# Reading the interface between a minibinder and an LprI family protein

The starting design was an 87-residue minibinder resting against a largely helical surface of its target, a lysozyme inhibitor LprI family protein from Pseudomonadota (possibly a single domain of it). Every structure and binding outcome here came from computation, not experiment.

Target sequence: RATQPVDRAICTTPDLRRLDQSIATAYRRLLADLDRNGAAALRDDQRVFINARNRTAADRTGAELITELRGWLQQRAKT

Starting design: SLQERAIRRIARELGTTDLAEARRVNNRYIAGALRASRIEEAGGSPEIPEQYASNAPELRDFYSLPESIRRIYYRFFRDLFRKAASQ

Structure prediction before any mutation:
């Protein structure tokens, strides 16, 4: 799984880093407000999101990767 | 809590005073409800079509629920998402 290019792109791109941090913060807050079954569903939902995000890296590099990641992260941060 | 209120609303829609029954419904359908609620909030984002092209069993189960119960879940997750984002 090619997660290192995605992690590097997010870490080095300020707006992506900010979006990623907001997604992680919201995720932790959601986990705290759900019971065991809801939290399990959320963990699986987060895993599906991360896997979909990382598939973007498999097909893209450079500026195209940044553009696709921005779209994925912006849409996820809305929820 | 928001979840306890949703459980009580589900029980009322099922016509039961037995919260254990409402919790069993919640346990069965919560994963589909989460995914369906993200679709509702996202308005058809590119991320969401890929997830739902597979017709995940959880989504099919959730959409089989009465609309009144599905709306309880949409309200619950909308409130929850907004609370999580407001800090």
């Amino acid at each position: 799984r090619a997660t290192q290019p995605v992690d590097r792109a997010i870490c080095t791109t300020p707006d992506l880093r900010r979006l990623d941090q907001s997604i992680a913060t919201a995720y932790r807050r959601l986990l705290a407000d759900l019971d065991r079954n809801g939290a399990a569903a959320l963990r699986d939902d987060q895993r599906v999101f991360i896997n979909a995000r990382n598939r973007t890296a498999a097909d893209r590099t450079g500026a195209e990767l940044i553009t696709e990641l921005r779209g994925w992260l912006q849409q996820r941060a809305k929820t | 809590s928001l979840q306890e209120r949703a459980i009580r609303r589900i029980a009322r829609e099922l016509g039961t005073t037995d919260l254990a029954e409402a919790r069993r419904v919640n346990n069965r359908y919560i994963a589909g409800a989460l995914r369906a609620s993200r679709i509702e909030e996202a308005g058809g984002s590119p991320e969401i079509p890929e997830q739902y092209a597979s017709n995940a069993p959880e989504l099919r189960d959730f959409y089989s629920l009465p609309e009144s119960i599905r709306r309880i879940y949409y309200r619950f997750f909308r409130d929850l998402f907004r609370k999580a984002a407001s800090q």

Along binder helix 2, N27 and I30 met target N37, L34 lay against target A41, L42 and D45, and R35 and R38 formed salt bridges with target D44 and D45, respectively. Helix 4 covered target A26, R29, L30, D33 and L34. Elsewhere, binder Q3 hydrogen-bonded to target D35, while loop residues E47 and Q51 reached target R76 and V48. All substitutions below were made in the binder.

## 1. L34Q, R35A and L80K

Together, L34Q, R35A and L80K were predicted to be severely damaging, and the mutant could not be placed reliably. It gave up the salt bridge to target D44 and two interface leucines, one facing target A41 and L42, the other target L30 and L34. Polar replacements probably suited these hydrophobic patches poorly, but no single substitution could be blamed.

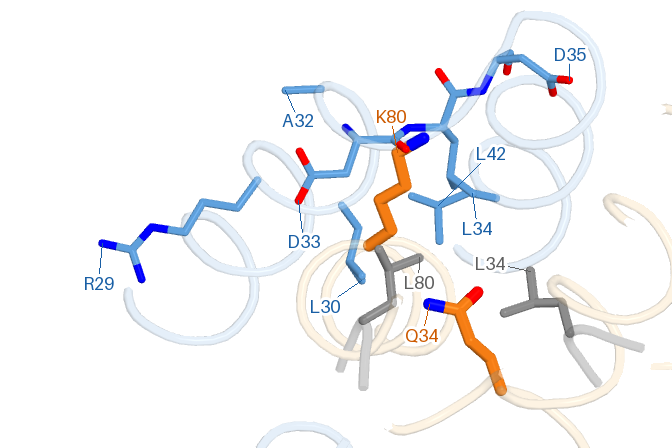
L34Q and L80K laid onto the earlier pose, with old side chains gray, new ones orange and target residues, including L30, D33, L34 and L42, blue. In every panel, a dashed line is a polar contact in that particular model; a bond that most other predictions lack is treated as absent in the text.

## 2. N27T

N27T was predicted to be strongly damaging. Like asparagine, threonine touched and hydrogen-bonded to target N37. Farther away, binder E47 lost its salt bridge to target R76 and binder R38 gained packing against target T79. These changes did not readily explain so large a penalty.

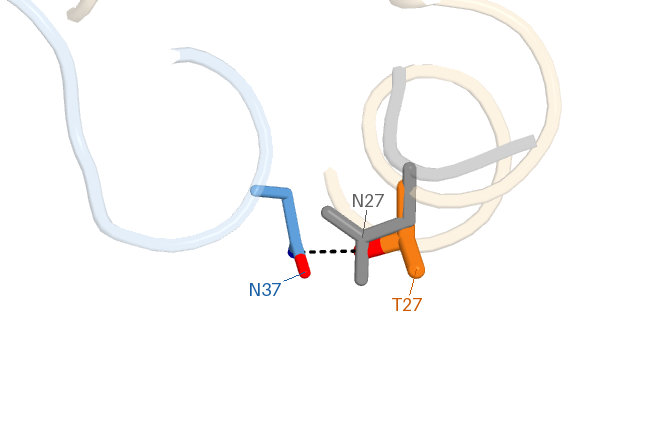
N27T beside target N37.

## 3. Y29H

The prediction for Y29H was also highly damaging, with no dependable binding arrangement. Binder Y29 had no consistent target contact, so the interface offered no explanation. The tyrosine may have supported the binder's own fold.

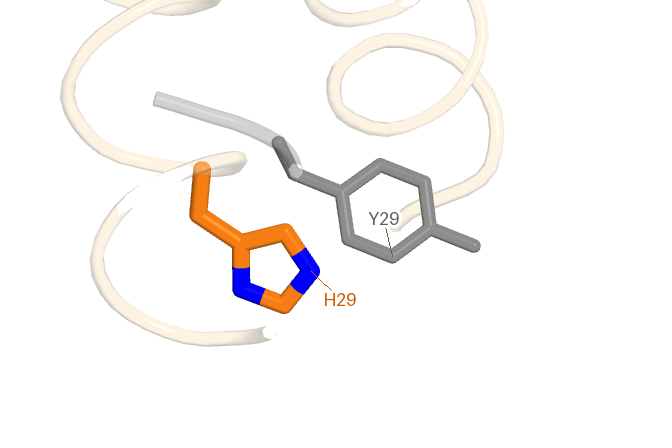
Y29H laid onto the earlier pose, with no target residue near enough to draw.

## 4. A85P

A85P was predicted to do severe damage, leaving the binder's placement uncertain. The alanine had only grazed target R29. Proline lacks the amide hydrogen needed for helical hydrogen bonding, so distortion of helix 4 was a likelier cause than lost contact.

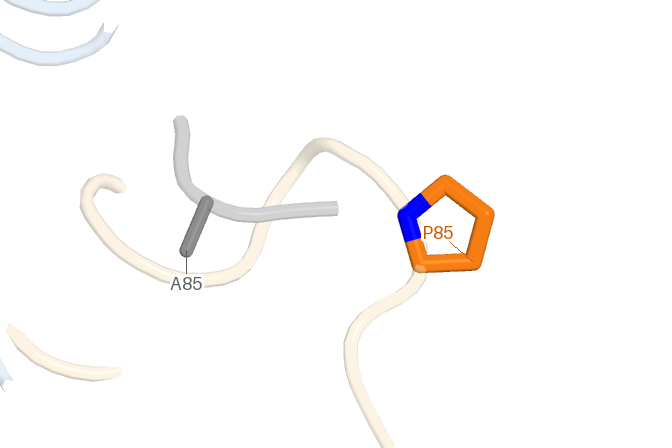
A85P laid onto the earlier pose, with no target residue within drawing range.

## 5. A84W

A84W came out as heavily damaging in the prediction, and no credible complex emerged. Binder A84 had nestled against target A26 and L30, its backbone hydrogen-bonded to target R29. A rigid indole ring was probably too bulky for such a close approach.

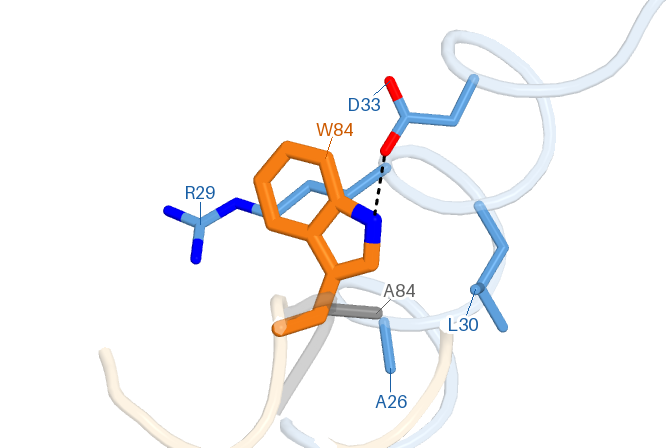
A84W among target A26, R29, L30 and D33.

## 6. Q51M

Q51M was predicted to be advantageous, and this mutant became the working design. Glutamine had touched only target V48, whereas methionine also reached F49, A52 and W72. A flexible, nonpolar chain apparently suited this hydrophobic patch. Binder E41 also gained contact with target T79, while binder E47 lost its salt bridge to target R76.

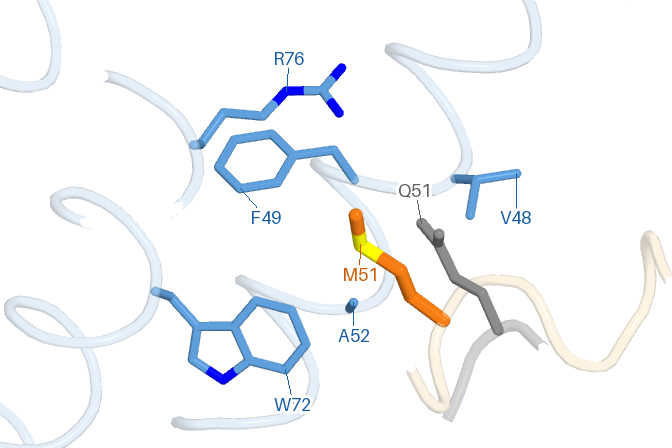
Q51M with target V48, F49, A52, W72 and R76.

## 7. K83F

Against the new working design, K83F was predicted to be severely damaging. Binder K83 had paired with target D33, and the mutant had no reliable placement. Phenylalanine could not replace that salt bridge and probably made a poor neighbor for the carboxylate.

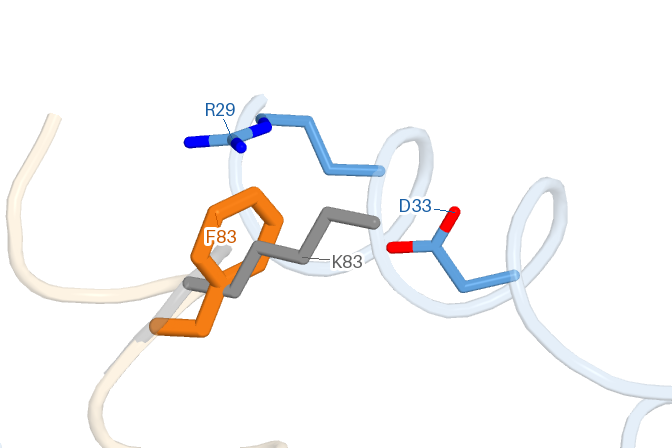
K83F near target R29 and D33.

## 8. F77Y

F77Y was predicted to be very damaging, yielding no trustworthy complex. Binder F77 had merely brushed target L34, so its contacts explained little. The added hydroxyl may have disturbed nonpolar packing around helix 4.

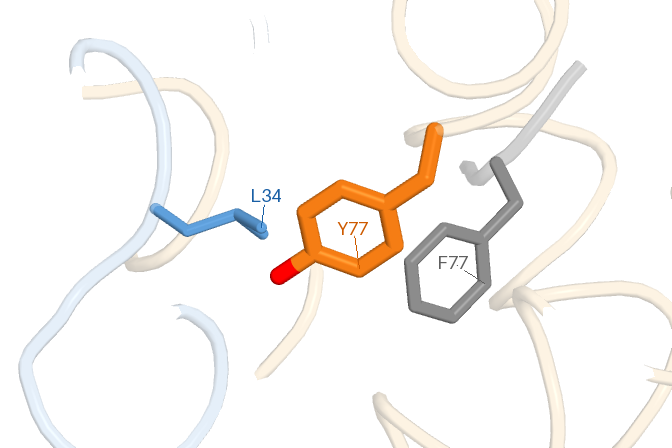
F77Y laid onto the earlier pose beside target L34.

## 9. R35W

With R35W, the predicted effect was strongly damaging. The salt bridge to target D44 was removed, and the binder could no longer be positioned with confidence. Lost charge, added bulk or both could have been responsible.

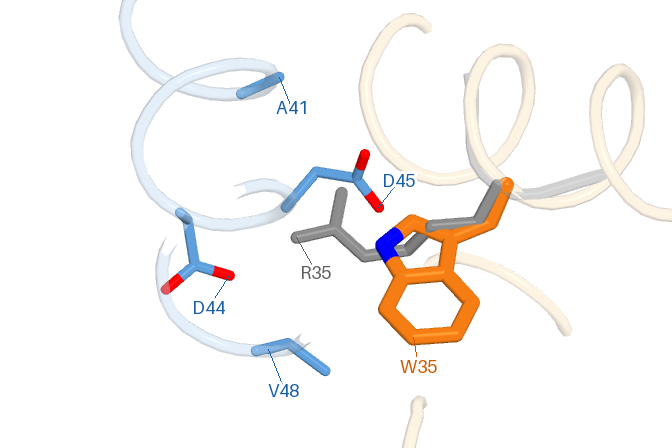
R35W laid onto the earlier pose near target A41, D44, D45 and V48.

## 10. M51E

M51E was predicted to be highly damaging. Glutamate kept contact with target V48 but gave up F49, A52 and W72. Its new salt bridge to target R55, and a contact between binder P49 and target W72, apparently could not make up for methionine's hydrophobic packing.

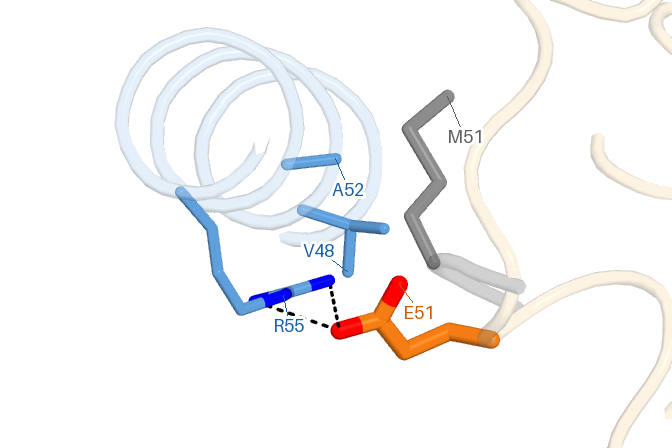
M51E with target V48, A52 and R55, the old binder laid onto the new pose.

## 11. Y52W

Y52W was predicted to be damaging, though less so than M51E. In the working design, binder Y52 lay against target D45 and V48 and hydrogen-bonded to D45. Tryptophan held no lasting contact, and binder M51 lost target A52 and W72. New contacts, including binder I48 with target W72 and binder E50 with target R55, suggested that the loop had shifted to a less favorable arrangement.

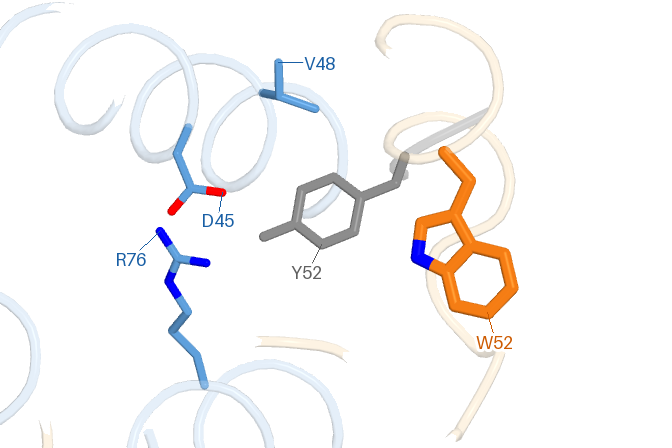
Y52W with target D45, V48 and R76.

## 12. A85R

A85R was predicted to be advantageous and joined Q51M in the working design. Where alanine had scarcely reached target R29, arginine lay against target K78 and hydrogen-bonded to its backbone. Its length probably gave it access to this end of the target, and unlike proline it is well suited to a helix.

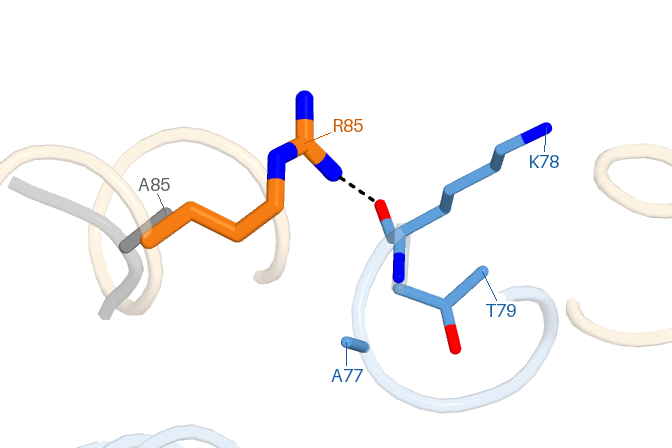
A85R beside target A77, K78 and T79.

## 13. A53R, F81R and A84Q

The combination of A53R, F81R and A84Q was advantageous in the prediction, and all three were carried forward. Binder position 53 made no steady contact before or after, and R81 only skimmed target L30 and T79, where F81 had packed. Binder Q84 kept target A26 and the backbone hydrogen bond to R29, while packing against R29 instead of L30. Flexible glutamine may have fitted where tryptophan could not.

Elsewhere, binder R35 gained a salt bridge to target D45, and binder R38 moved its hydrogen bond to the backbone of target T79. Binder R85 gained a hydrogen bond to the backbone of target A77 but lost packing against K78, and binder M51 lost target A52. No one substitution could be credited with the gain.

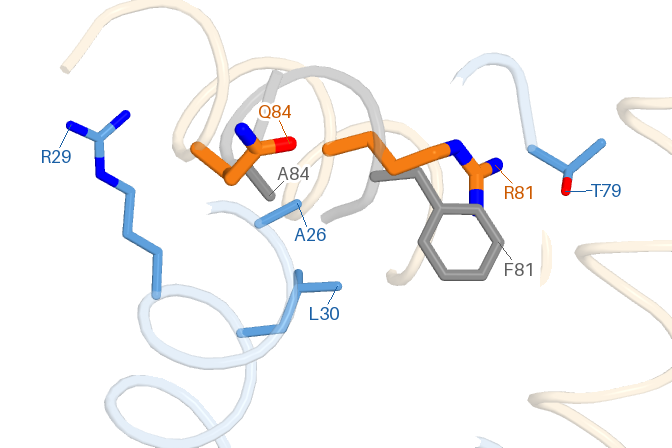
A84Q and F81R with target A26, R29, L30 and T79.

## 14. R81S

R81S was predicted to be damaging. Both residues only grazed target L30 and T79, so the cause may have been indirect. Binder R85 lost its hydrogen bond to the backbone of target A77, although binder R38 gained one to target T79 and binder Q84 reached target L30.

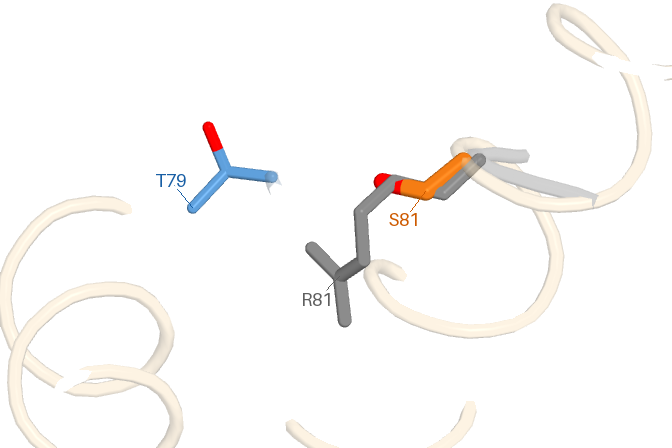
R81S near target T79.

## 15. R38E

The charge reversal R38E was predicted to be severely damaging, with no convincing bound arrangement. Binder R38 had formed a salt bridge with target D45, packed against target R76 and T79, and hydrogen-bonded to the T79 backbone. Although glutamate removed a positive charge from beside target R76, it was probably repelled by D45.

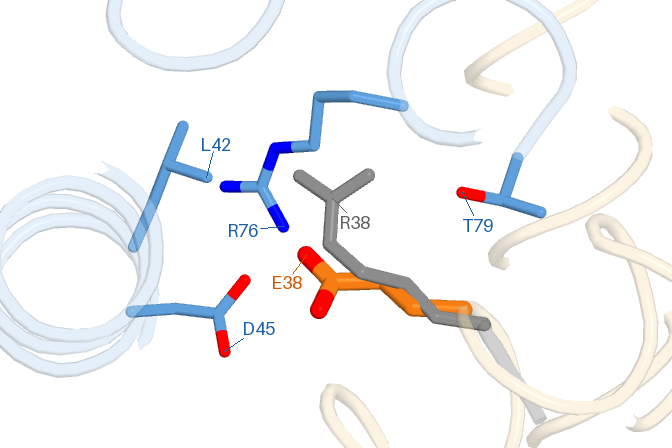
R38E laid onto the earlier pose near target L42, D45, R76 and T79.

## 16. N27S

N27S was predicted to be tolerated, essentially neutral, and was not kept. Serine made only glancing contact with target N37, losing asparagine's hydrogen bond, and binder Q3 lost its hydrogen bonds to target D35. These bonds therefore seemed dispensable here. The penalty for threonine may have reflected its branched shape, though it was tested in an earlier design.

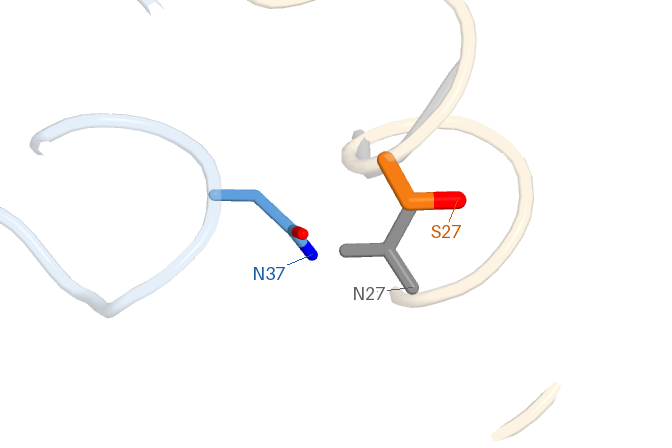
N27S beside target N37.

## 17. R38Q

For R38Q, the prediction was strongly damaging, and the binder's position was left unresolved. Neutral glutamine could not preserve the salt bridge to target D45. Taken with R38E, this suggested that losing arginine's charge and reach was costly even without added repulsion.

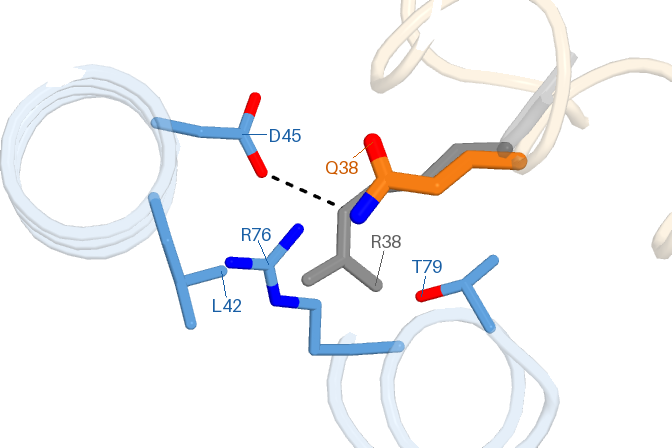
R38Q with target L42, D45, R76 and T79.

## What this target wanted from a binder

The best design overall was mutant 13, carrying Q51M, A53R, F81R, A84Q and A85R. Its interface was modelled with confidence, and it was predicted to be far better than the start.

Final design: SLQERAIRRIARELGTTDLAEARRVNNRYIAGALRASRIEEAGGSPEIPEMYRSNAPELRDFYSLPESIRRIYYRFFRDLRRKQRSQ

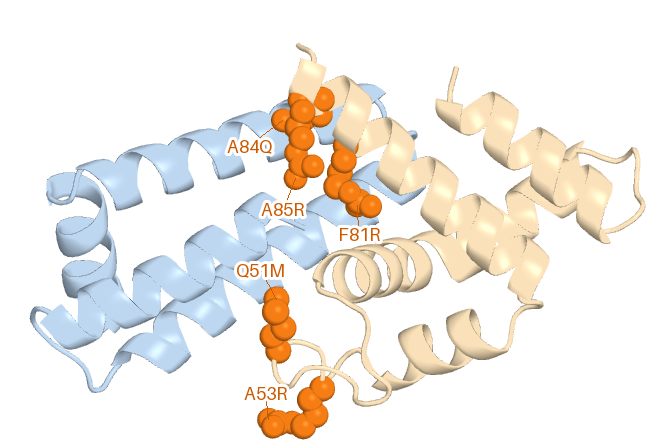
The final complex, with the target pale blue, the binder pale orange and side chains that differ from the start as orange spheres.

The predictions favored positive side chains opposite the target's aspartates: binder R35 and R38 at target D44 and D45, and binder K83 at target D33. In the loop, they favored flexible, nonpolar M51 against target V48, F49 and W72, with binder Y52 hydrogen-bonding to target D45. On helix 4, they favored a long hydrogen-bond donor, R85, reaching the backbone of target A77 and K78, and arginine over serine at position 81. Binder L34 and L80 supplied hydrophobic packing, though neither was tested alone.

The predictions argued against removing the positive charges at binder positions 35, 38 and 83, or introducing an acid at 51, tryptophan at 52 or 84, or proline at 85. They also disfavored N27T, Y29H and F77Y, a reminder that a modest substitution can be costly even when its target contacts give little warning.